The target is the epsilon subunit of the F0F1 ATP synthase from Spiroplasma, part of the enzyme's central stalk. Its site is a patch of beta strands and adjoining loops, where exposed hydrophobic side chains lie among polar and basic ones.

The target sequence, which may cover only one domain, is: MSGLRLKIITPNGIYLDKEVEYVNTQTVAGDMTIYSRHASIVSTLKIGVVKYATDKGIQYVHVHRGLLRVNQNQVLILSQWLYLVDEKGKKTGEKF

The starting binder is a 118-residue nanobody: EVQLVESGGGLVQPGGSLRLSCTASGMKYEILLMGWYRQAPGNQRELAATIFLEPLPNYADSVKGRFTISRDKNTVYLQMNSLKPEDTAVYYCHLLELGESLGLDEYWGQGTQVTVSS

Predicted structure:
Amino acid sequence: MSGLRLKIITPNGIYLDKEVEYVNTQTVAGDMTIYSRHASIVSTLKIGVVKYATDKGIQYVHVHRGLLRVNQNQVLILSQWLYLVDEKGKKTGEKF
Amino acid sequence: EVQLVESGGGLVQPGGSLRLSCTASGMKYEILLMGWYRQAPGNQRELAATIFLEPLPNYADSVKGRFTISRDKNTVYLQMNSLKPEDTAVYYCHLLELGESLGLDEYWGQGTQVTVSS
Repeated sequence: MSGLRLKIITPNGIYLDKEVEYVNTQTVAGDMTIYSRHASIVSTLKIGVVKYATDKGIQYVHVHRGLLRVNQNQVLILSQWLYLVDEKGKKTGEKF
Repeated sequence: EVQLVESGGGLVQPGGSLRLSCTASGMKYEILLMGWYRQAPGNQRELAATIFLEPLPNYADSVKGRFTISRDKNTVYLQMNSLKPEDTAVYYCHLLELGESLGLDEYWGQGTQVTVSS
């Protein structure tokens, strides 16, 4: 396993706290993919899709007004709300 | 150590109003989330309202339109209007602190009783 941990939190609580292989995000400073041992960052996420890979496959979530923090193999995403989407960005789940 | 001091509970008639406040002190790190949970006798503790550092409130369906959460620095308020007997519970202040290593630490107040009865 990569040792990368993704936490996604909304005001409704913790949506996800799970080991992942990578996290792909779009930040105001640019798009990036985060793997283990990534340098520390703090950035604003664009409204859009966050992609992450677990042992059960690739998941896509639409985040709204998110913040990204990366430190010591931890990825924290804060979002006002989110919902699941498919690889084309079509909503597949309820808002969280 | 983080301390949460709650106030504003009490006894009120149905249709009445109360305003809860909770002041946090002793934080070493960033406050990620503050809010209010409630627990009626014989029930599990449940979310009533939360608010992120950015003023984004979130409410349980059972209180939407009647309760308003707001924050001023390290103090969070819950304005409770149109109170019903079903709102009777101990209300707990809740704080989620985010450490430098992105660890999450939870803190709870001692609780303040809200009783809605004729």

Numbering runs sequentially along each chain, without an antibody scheme. All structures and binding outcomes here are predicted, and none is measured.

At the outset, the binder's CDR1 pairs Glu30 with target Arg69 and rests leucines against target Ile9, Pro11 and Leu78. CDR2 meets the target's Thr10–Asn12 loop, while CDR3 reaches across target Lys7, Ile14, Asn71 and Leu76. This design serves as the current lead until a mutant improves on it.

The first mutant is p.Asn58Gly + p.Leu98Lys. Binder Asn58, in CDR2, touches target Pro11 and hydrogen-bonds to Asn12, while Leu98, in CDR3, lies against target Leu76. Predicted binding is weaker, and no reliable placement emerges. Glycine removes a hydrogen-bonding side chain and lysine brings positive charge to an already basic surface, so either could be responsible.

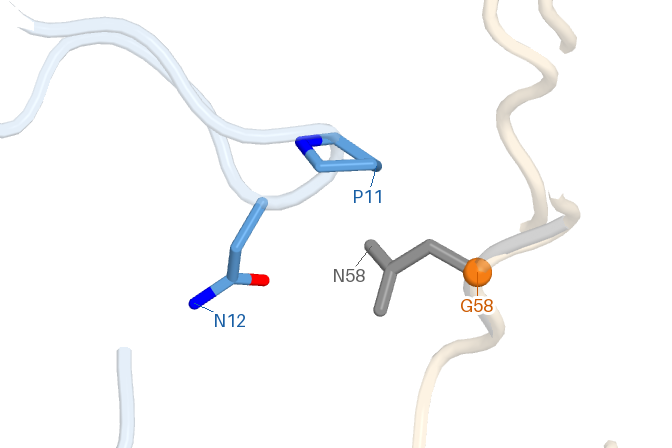
The p.Asn58Gly change, overlaid on the earlier pose near target Pro11 and Asn12, with the old side chain gray, the new one orange and target residues blue. Throughout, dashed lines are the polar contacts of just the one model drawn; the text goes by what most predictions agree on, which may be fewer bonds.

In p.Asn58Ile + p.Glu100Tyr, the same asparagine changes along with CDR3 Glu100, whose backbone hydrogen-bonds to target Asn71. The pair is predicted to be damaging. The complex is too uncertain to read contacts from, though isoleucine's side chain cannot replace the hydrogen bond to target Asn12.

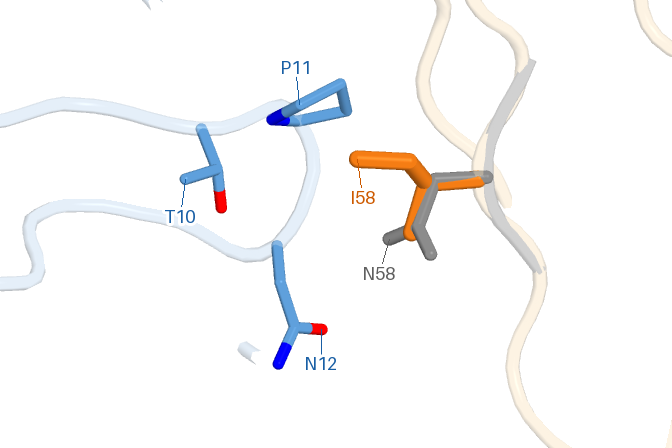
The p.Asn58Ile change, overlaid on the earlier pose beside target Thr10, Pro11 and Asn12.

Next is p.Phe52Leu + p.Pro57Thr, both in CDR2. Phe52 covers target Ile9, Thr10 and Pro11, whereas Pro57 has no persistent partner. Predicted affinity rises, making this the current lead. Leu52 keeps the old contacts and adds target Leu78, and the Thr57 backbone hydrogen-bonds to target Gln80. Binder Leu53 takes over from Leu32 against Leu78, Leu98 shifts from target Leu76 to Lys7, and Asn58 loses its bond to Asn12. A smaller side chain at 52 may seat the loop better, and replacing proline frees a backbone NH, but their contributions cannot be separated.

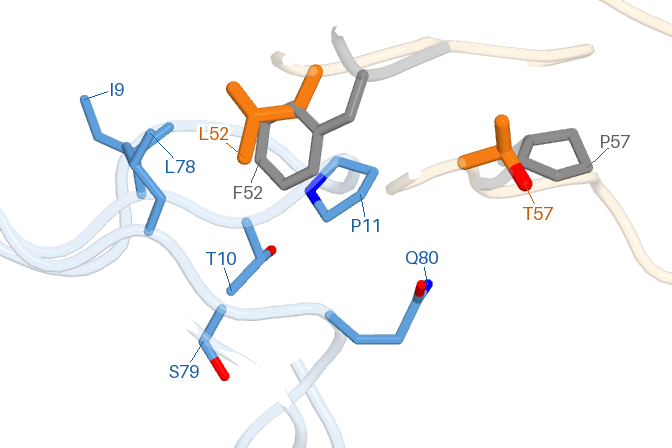
The p.Phe52Leu + p.Pro57Thr changes, with target Ile9 to Pro11 and Leu78 to Gln80.

The mutant p.Leu52Pro + p.Asn58Gly replaces the new leucine, which spans target Ile9 to Pro11 and Leu78, and the asparagine still touching Pro11. Predicted affinity falls sharply, leaving no dependable model of the complex. Proline could distort the start of CDR2 while glycine loosens its far end.

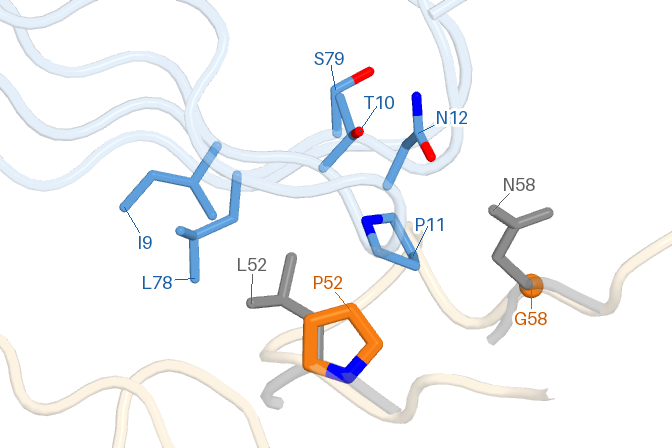
The p.Leu52Pro + p.Asn58Gly changes, overlaid on the earlier pose near target Ile9 to Asn12, Leu78 and Ser79.

With p.Thr50Leu + p.Pro55Asp, the changes again lie in CDR2. Thr50 hydrogen-bonds to the backbone of target Pro11, and Pro55 only grazes target Arg65 and Gln80. Predicted binding is much weaker, and the nanobody's position becomes uncertain. Leucine lacks threonine's hydroxyl and needs more room, a plausible cause, although this pair alone cannot assign blame.

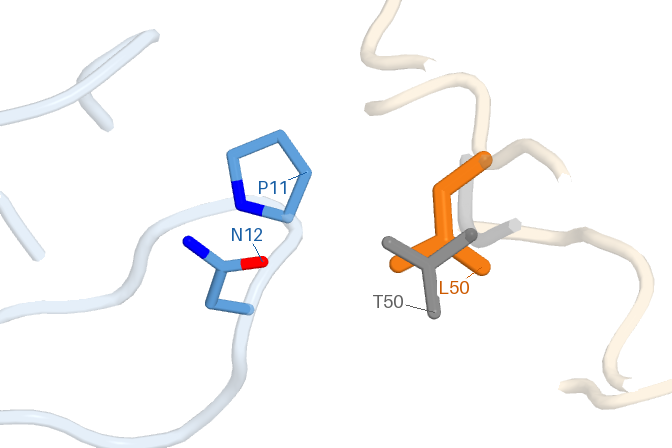
The p.Thr50Leu change beside target Pro11 and Asn12.

In p.Leu32Phe + p.Leu56Val, one leucine grows and another shrinks. In the current lead, CDR1 Leu32 contacts target Leu76, and CDR2 Leu56 lies across target Leu78 and Gln80. The combination is predicted to be severely damaging, with no trustworthy binding geometry. The ring may crowd the strand surface, or valine may be too short to reach it.

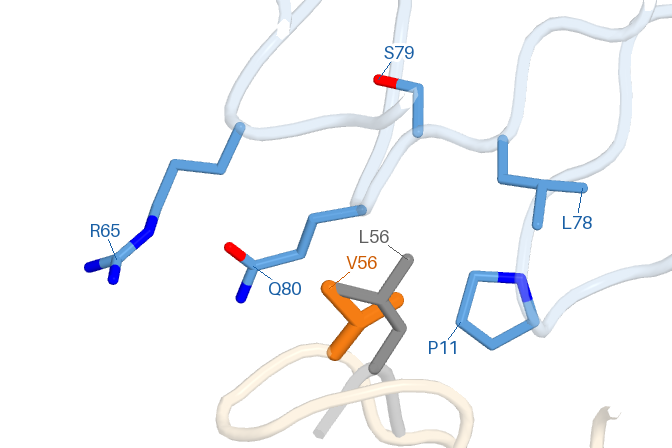
The p.Leu56Val change among target Pro11, Arg65 and Leu78 to Gln80.

The mutant p.Leu56Ile + p.Thr57Ile revisits that leucine over target Leu78 and Gln80, together with the threonine whose backbone bonds to Gln80. Predicted affinity falls. Ile57 preserves the backbone bond, while Ile56 keeps Gln80 but trades Leu78 for target Pro11. Branching close to the backbone may suit position 56 poorly, though neither change is tested alone.

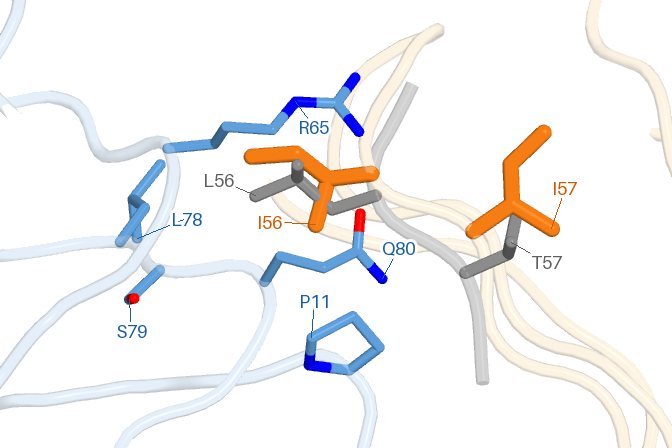
The p.Leu56Ile + p.Thr57Ile changes near target Pro11, Arg65 and Leu78 to Gln80.

Then comes p.Asn58Ser + p.Leu98Val, shortening the side chains that touch target Pro11 and Lys7, respectively. This is predicted to be advantageous, and both changes enter the current lead. Ser58 stays against Pro11 and restores the hydrogen bond to target Asn12, while Val98 merely brushes target Arg69 and Leu76. Binder Leu32 regains Leu78, Glu100 regains its backbone bond to Asn71, and Leu102 returns to Arg69, although Leu33 leaves Pro11 and Leu52 leaves Leu78. Less bulk may let the loops settle differently, with either change contributing.

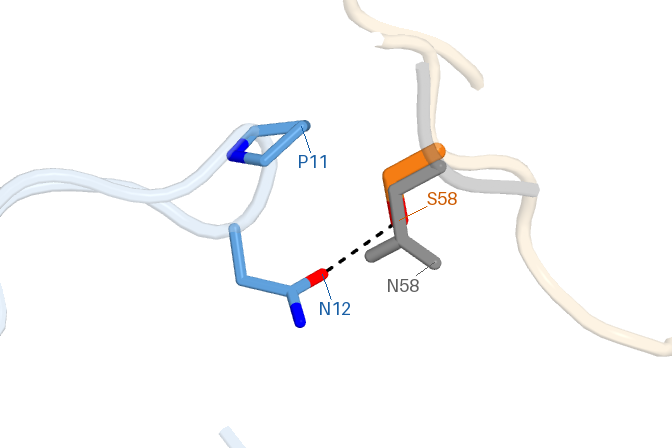
The p.Asn58Ser change next to target Pro11 and Asn12.

The single change p.Pro55Asp replaces a CDR2 proline that now has no consistent target contact. Predicted binding is much stronger, so the aspartate is carried forward. Asp55 has no steady partner in this model either, although binder Leu33 recovers target Pro11. The contacts do not explain so large a gain; attraction to nearby target Arg65 or a more relaxed loop might. The result also points toward Leu50 as the problem in the earlier pairing.

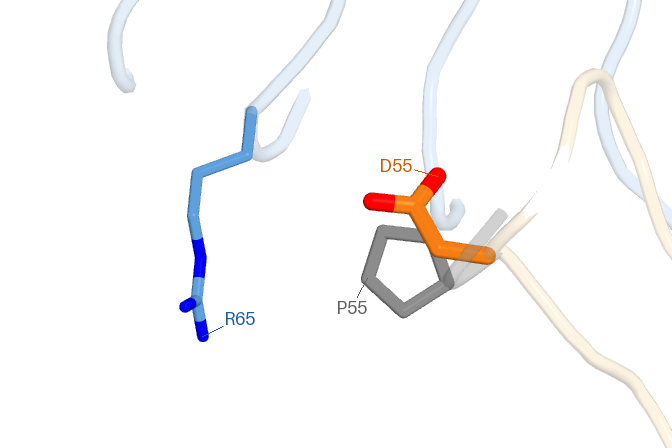
The p.Pro55Asp change with target Arg65.

The reversion p.Ser58Asn replaces the serine that touches target Pro11 and hydrogen-bonds to Asn12. Predicted affinity is essentially unchanged, and the current lead keeps serine. Asn58 holds Pro11 without the hydrogen bond, so that bond seems dispensable here, and serine cannot simply be credited with the earlier gain.

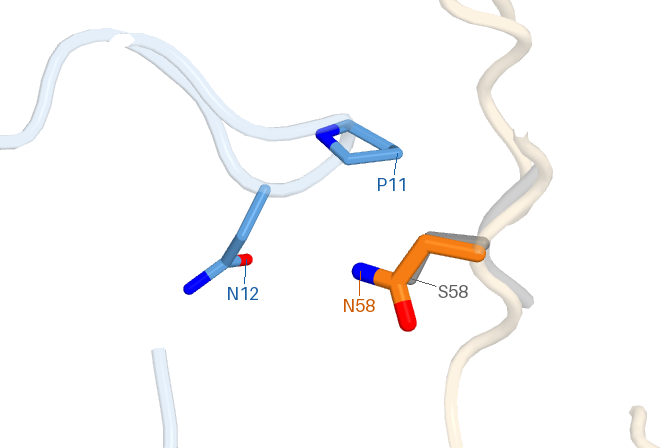
The p.Ser58Asn change beside target Pro11 and Asn12.

In p.Leu33Pro, the residue changed is the CDR1 leucine resting on target Pro11. Predicted affinity drops steeply, and the binder finds no convincing position. Proline shortens the hydrophobic reach and removes a backbone NH where CDR1 enters a strand, so it may disturb both the contact and the local fold.

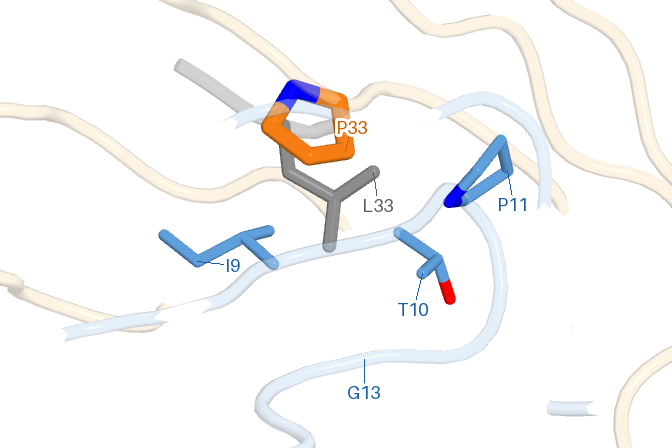
The p.Leu33Pro change near target Ile9, Thr10, Pro11 and Gly13.

The change p.Leu56Met alters a CDR2 leucine whose contact is now with target Gln80 alone. Predicted binding is stronger, and this mutant becomes the current lead. Met56 has the same partner, so no new contact accounts for the gain. Its flexible, unbranched chain may fit along the glutamine more easily, consistent with the poorer mutants containing valine or isoleucine here.

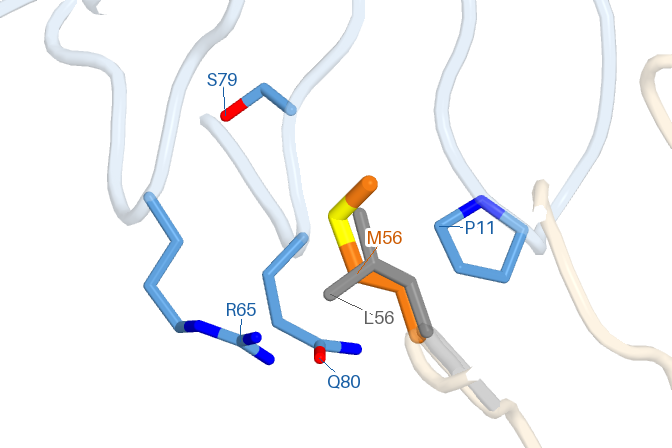
The p.Leu56Met change among target Pro11, Arg65, Ser79 and Gln80.

With p.Glu30Trp, an aromatic ring replaces the CDR1 glutamate that forms a salt bridge with target Arg69. The change is predicted to be damaging. Trp30 makes only glancing contact with the arginine, suggesting that its extra surface does not make up for the lost charge pair.

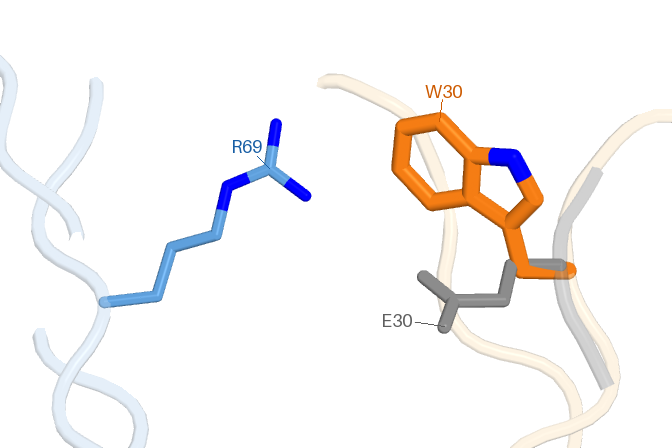
The p.Glu30Trp change facing target Arg69.

The mutant p.Thr50Leu + p.Ser58Val replaces the binder's hydroxyl-bearing partners of the target Pro11 backbone and Asn12, respectively. Predicted binding is far weaker, and the model cannot place the nanobody with confidence. Both mutants containing Leu50 fare very badly, which suggests that this loop favors a small polar neighbor at 50. Valine's share remains unknown.

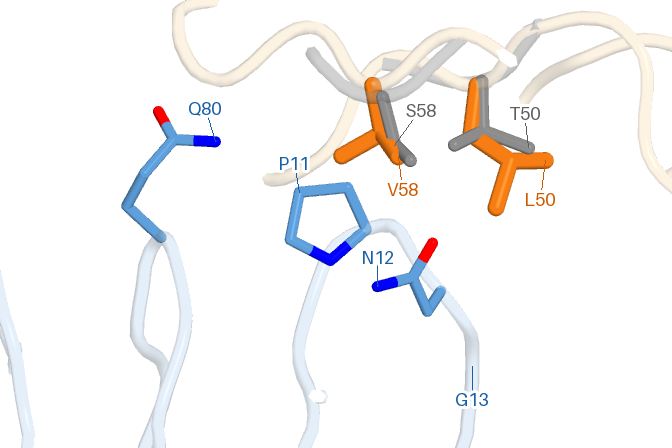
The p.Thr50Leu + p.Ser58Val changes, overlaid on the earlier pose near target Pro11, Asn12, Gly13 and Gln80.

In p.Thr57Leu, the CDR2 residue being replaced hydrogen-bonds to target Gln80 through its backbone. Leucine is predicted to be tolerated, with no clear gain, so threonine stays. The bond survives, as it did with isoleucine, suggesting that the main chain matters most here and that Ile56 was the likelier liability earlier.

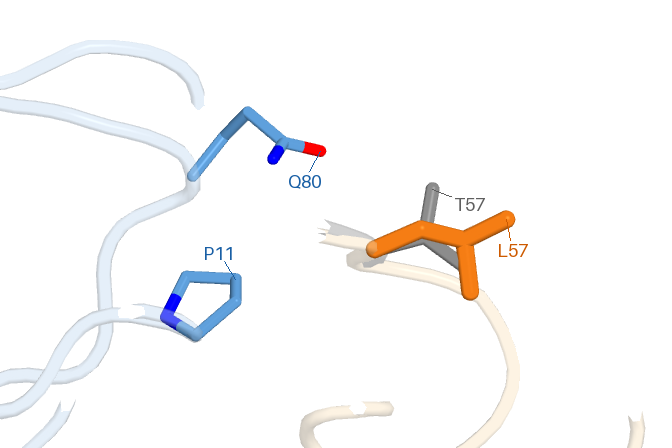
The p.Thr57Leu change with target Pro11 and Gln80.

The change p.Glu100Tyr now appears alone, at the CDR3 residue whose backbone bonds to target Asn71. Predicted affinity holds about level, and the current lead is unchanged. Tyr100 keeps the bond, which presumably needs no particular side chain. This shifts suspicion to Ile58 in the earlier pair, although the background differs.

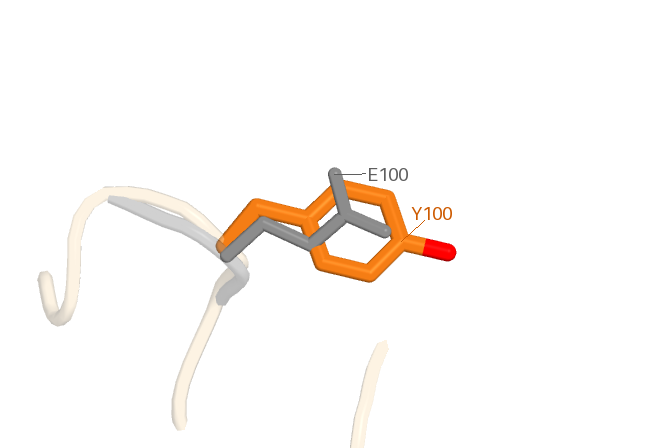
The p.Glu100Tyr change, with no target residue close enough to be drawn.

The mutant p.Leu96Ile alters a CDR3 leucine that sits against target Ile9 and Ile14. Predicted binding is about the same, so leucine is retained. Ile96 keeps Ile14 but loses Ile9, perhaps at little cost because binder Leu52 and Leu104 also cover that residue in the current lead.

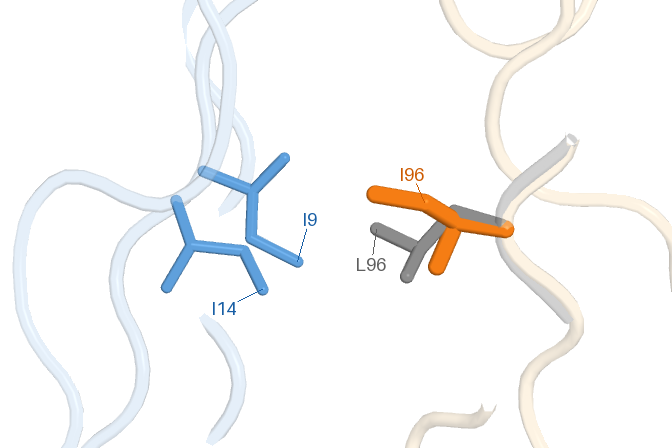
The p.Leu96Ile change beside target Ile9 and Ile14.

The best design overall carries p.Phe52Leu + p.Pro55Asp + p.Leu56Met + p.Pro57Thr + p.Asn58Ser + p.Leu98Val, and its predicted binding is much stronger than that of the starting nanobody. Its interface is confidently modelled and includes a salt bridge from binder Asp55 to target Arg65, which was not a steady feature when the aspartate first appeared.

Its sequence is: EVQLVESGGGLVQPGGSLRLSCTASGMKYEILLMGWYRQAPGNQRELAATILLEDMTSYADSVKGRFTISRDKNTVYLQMNSLKPEDTAVYYCHLLEVGESLGLDEYWGQGTQVTVSS

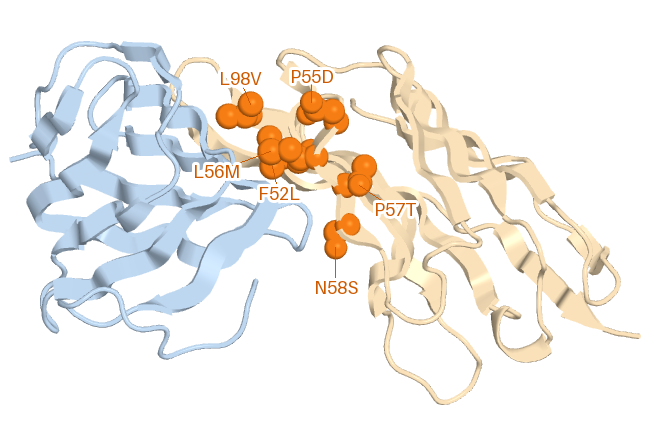
The whole final complex, with the target pale blue, the binder pale orange and side chains differing from the start shown as orange spheres.

For this target, the predictions favor an aliphatic core with polar and acidic residues around it. Binder Leu33 and Leu52 cover target Pro11, Leu32 and Leu53 meet target Leu78, and Leu96 and Leu104 lie over target Ile9 and Ile14. Binder Leu102 spans target Arg69 to Leu76 and bonds to Lys7 through its backbone, although it was never varied. Acidic side chains are favored at binder positions 30 and 55, opposite target Arg69 and Arg65. The target's Pro11–Asn12 loop appears to suit small polar partners, threonine at 50 and serine or asparagine at 58, while methionine at 56 suits target Gln80. Binder positions 57 and 100 bond through their backbones and accept different side chains, and 96 accepts isoleucine.

The predictions argue against proline at binder positions 33 and 55, tryptophan at 30 and leucine at 50, the last inferred from paired changes. Also seen only in unfavorable pairs, and so less certain, are phenylalanine at 32, proline at 52, valine or isoleucine at 56, glycine or hydrophobic residues at 58, and lysine at 98.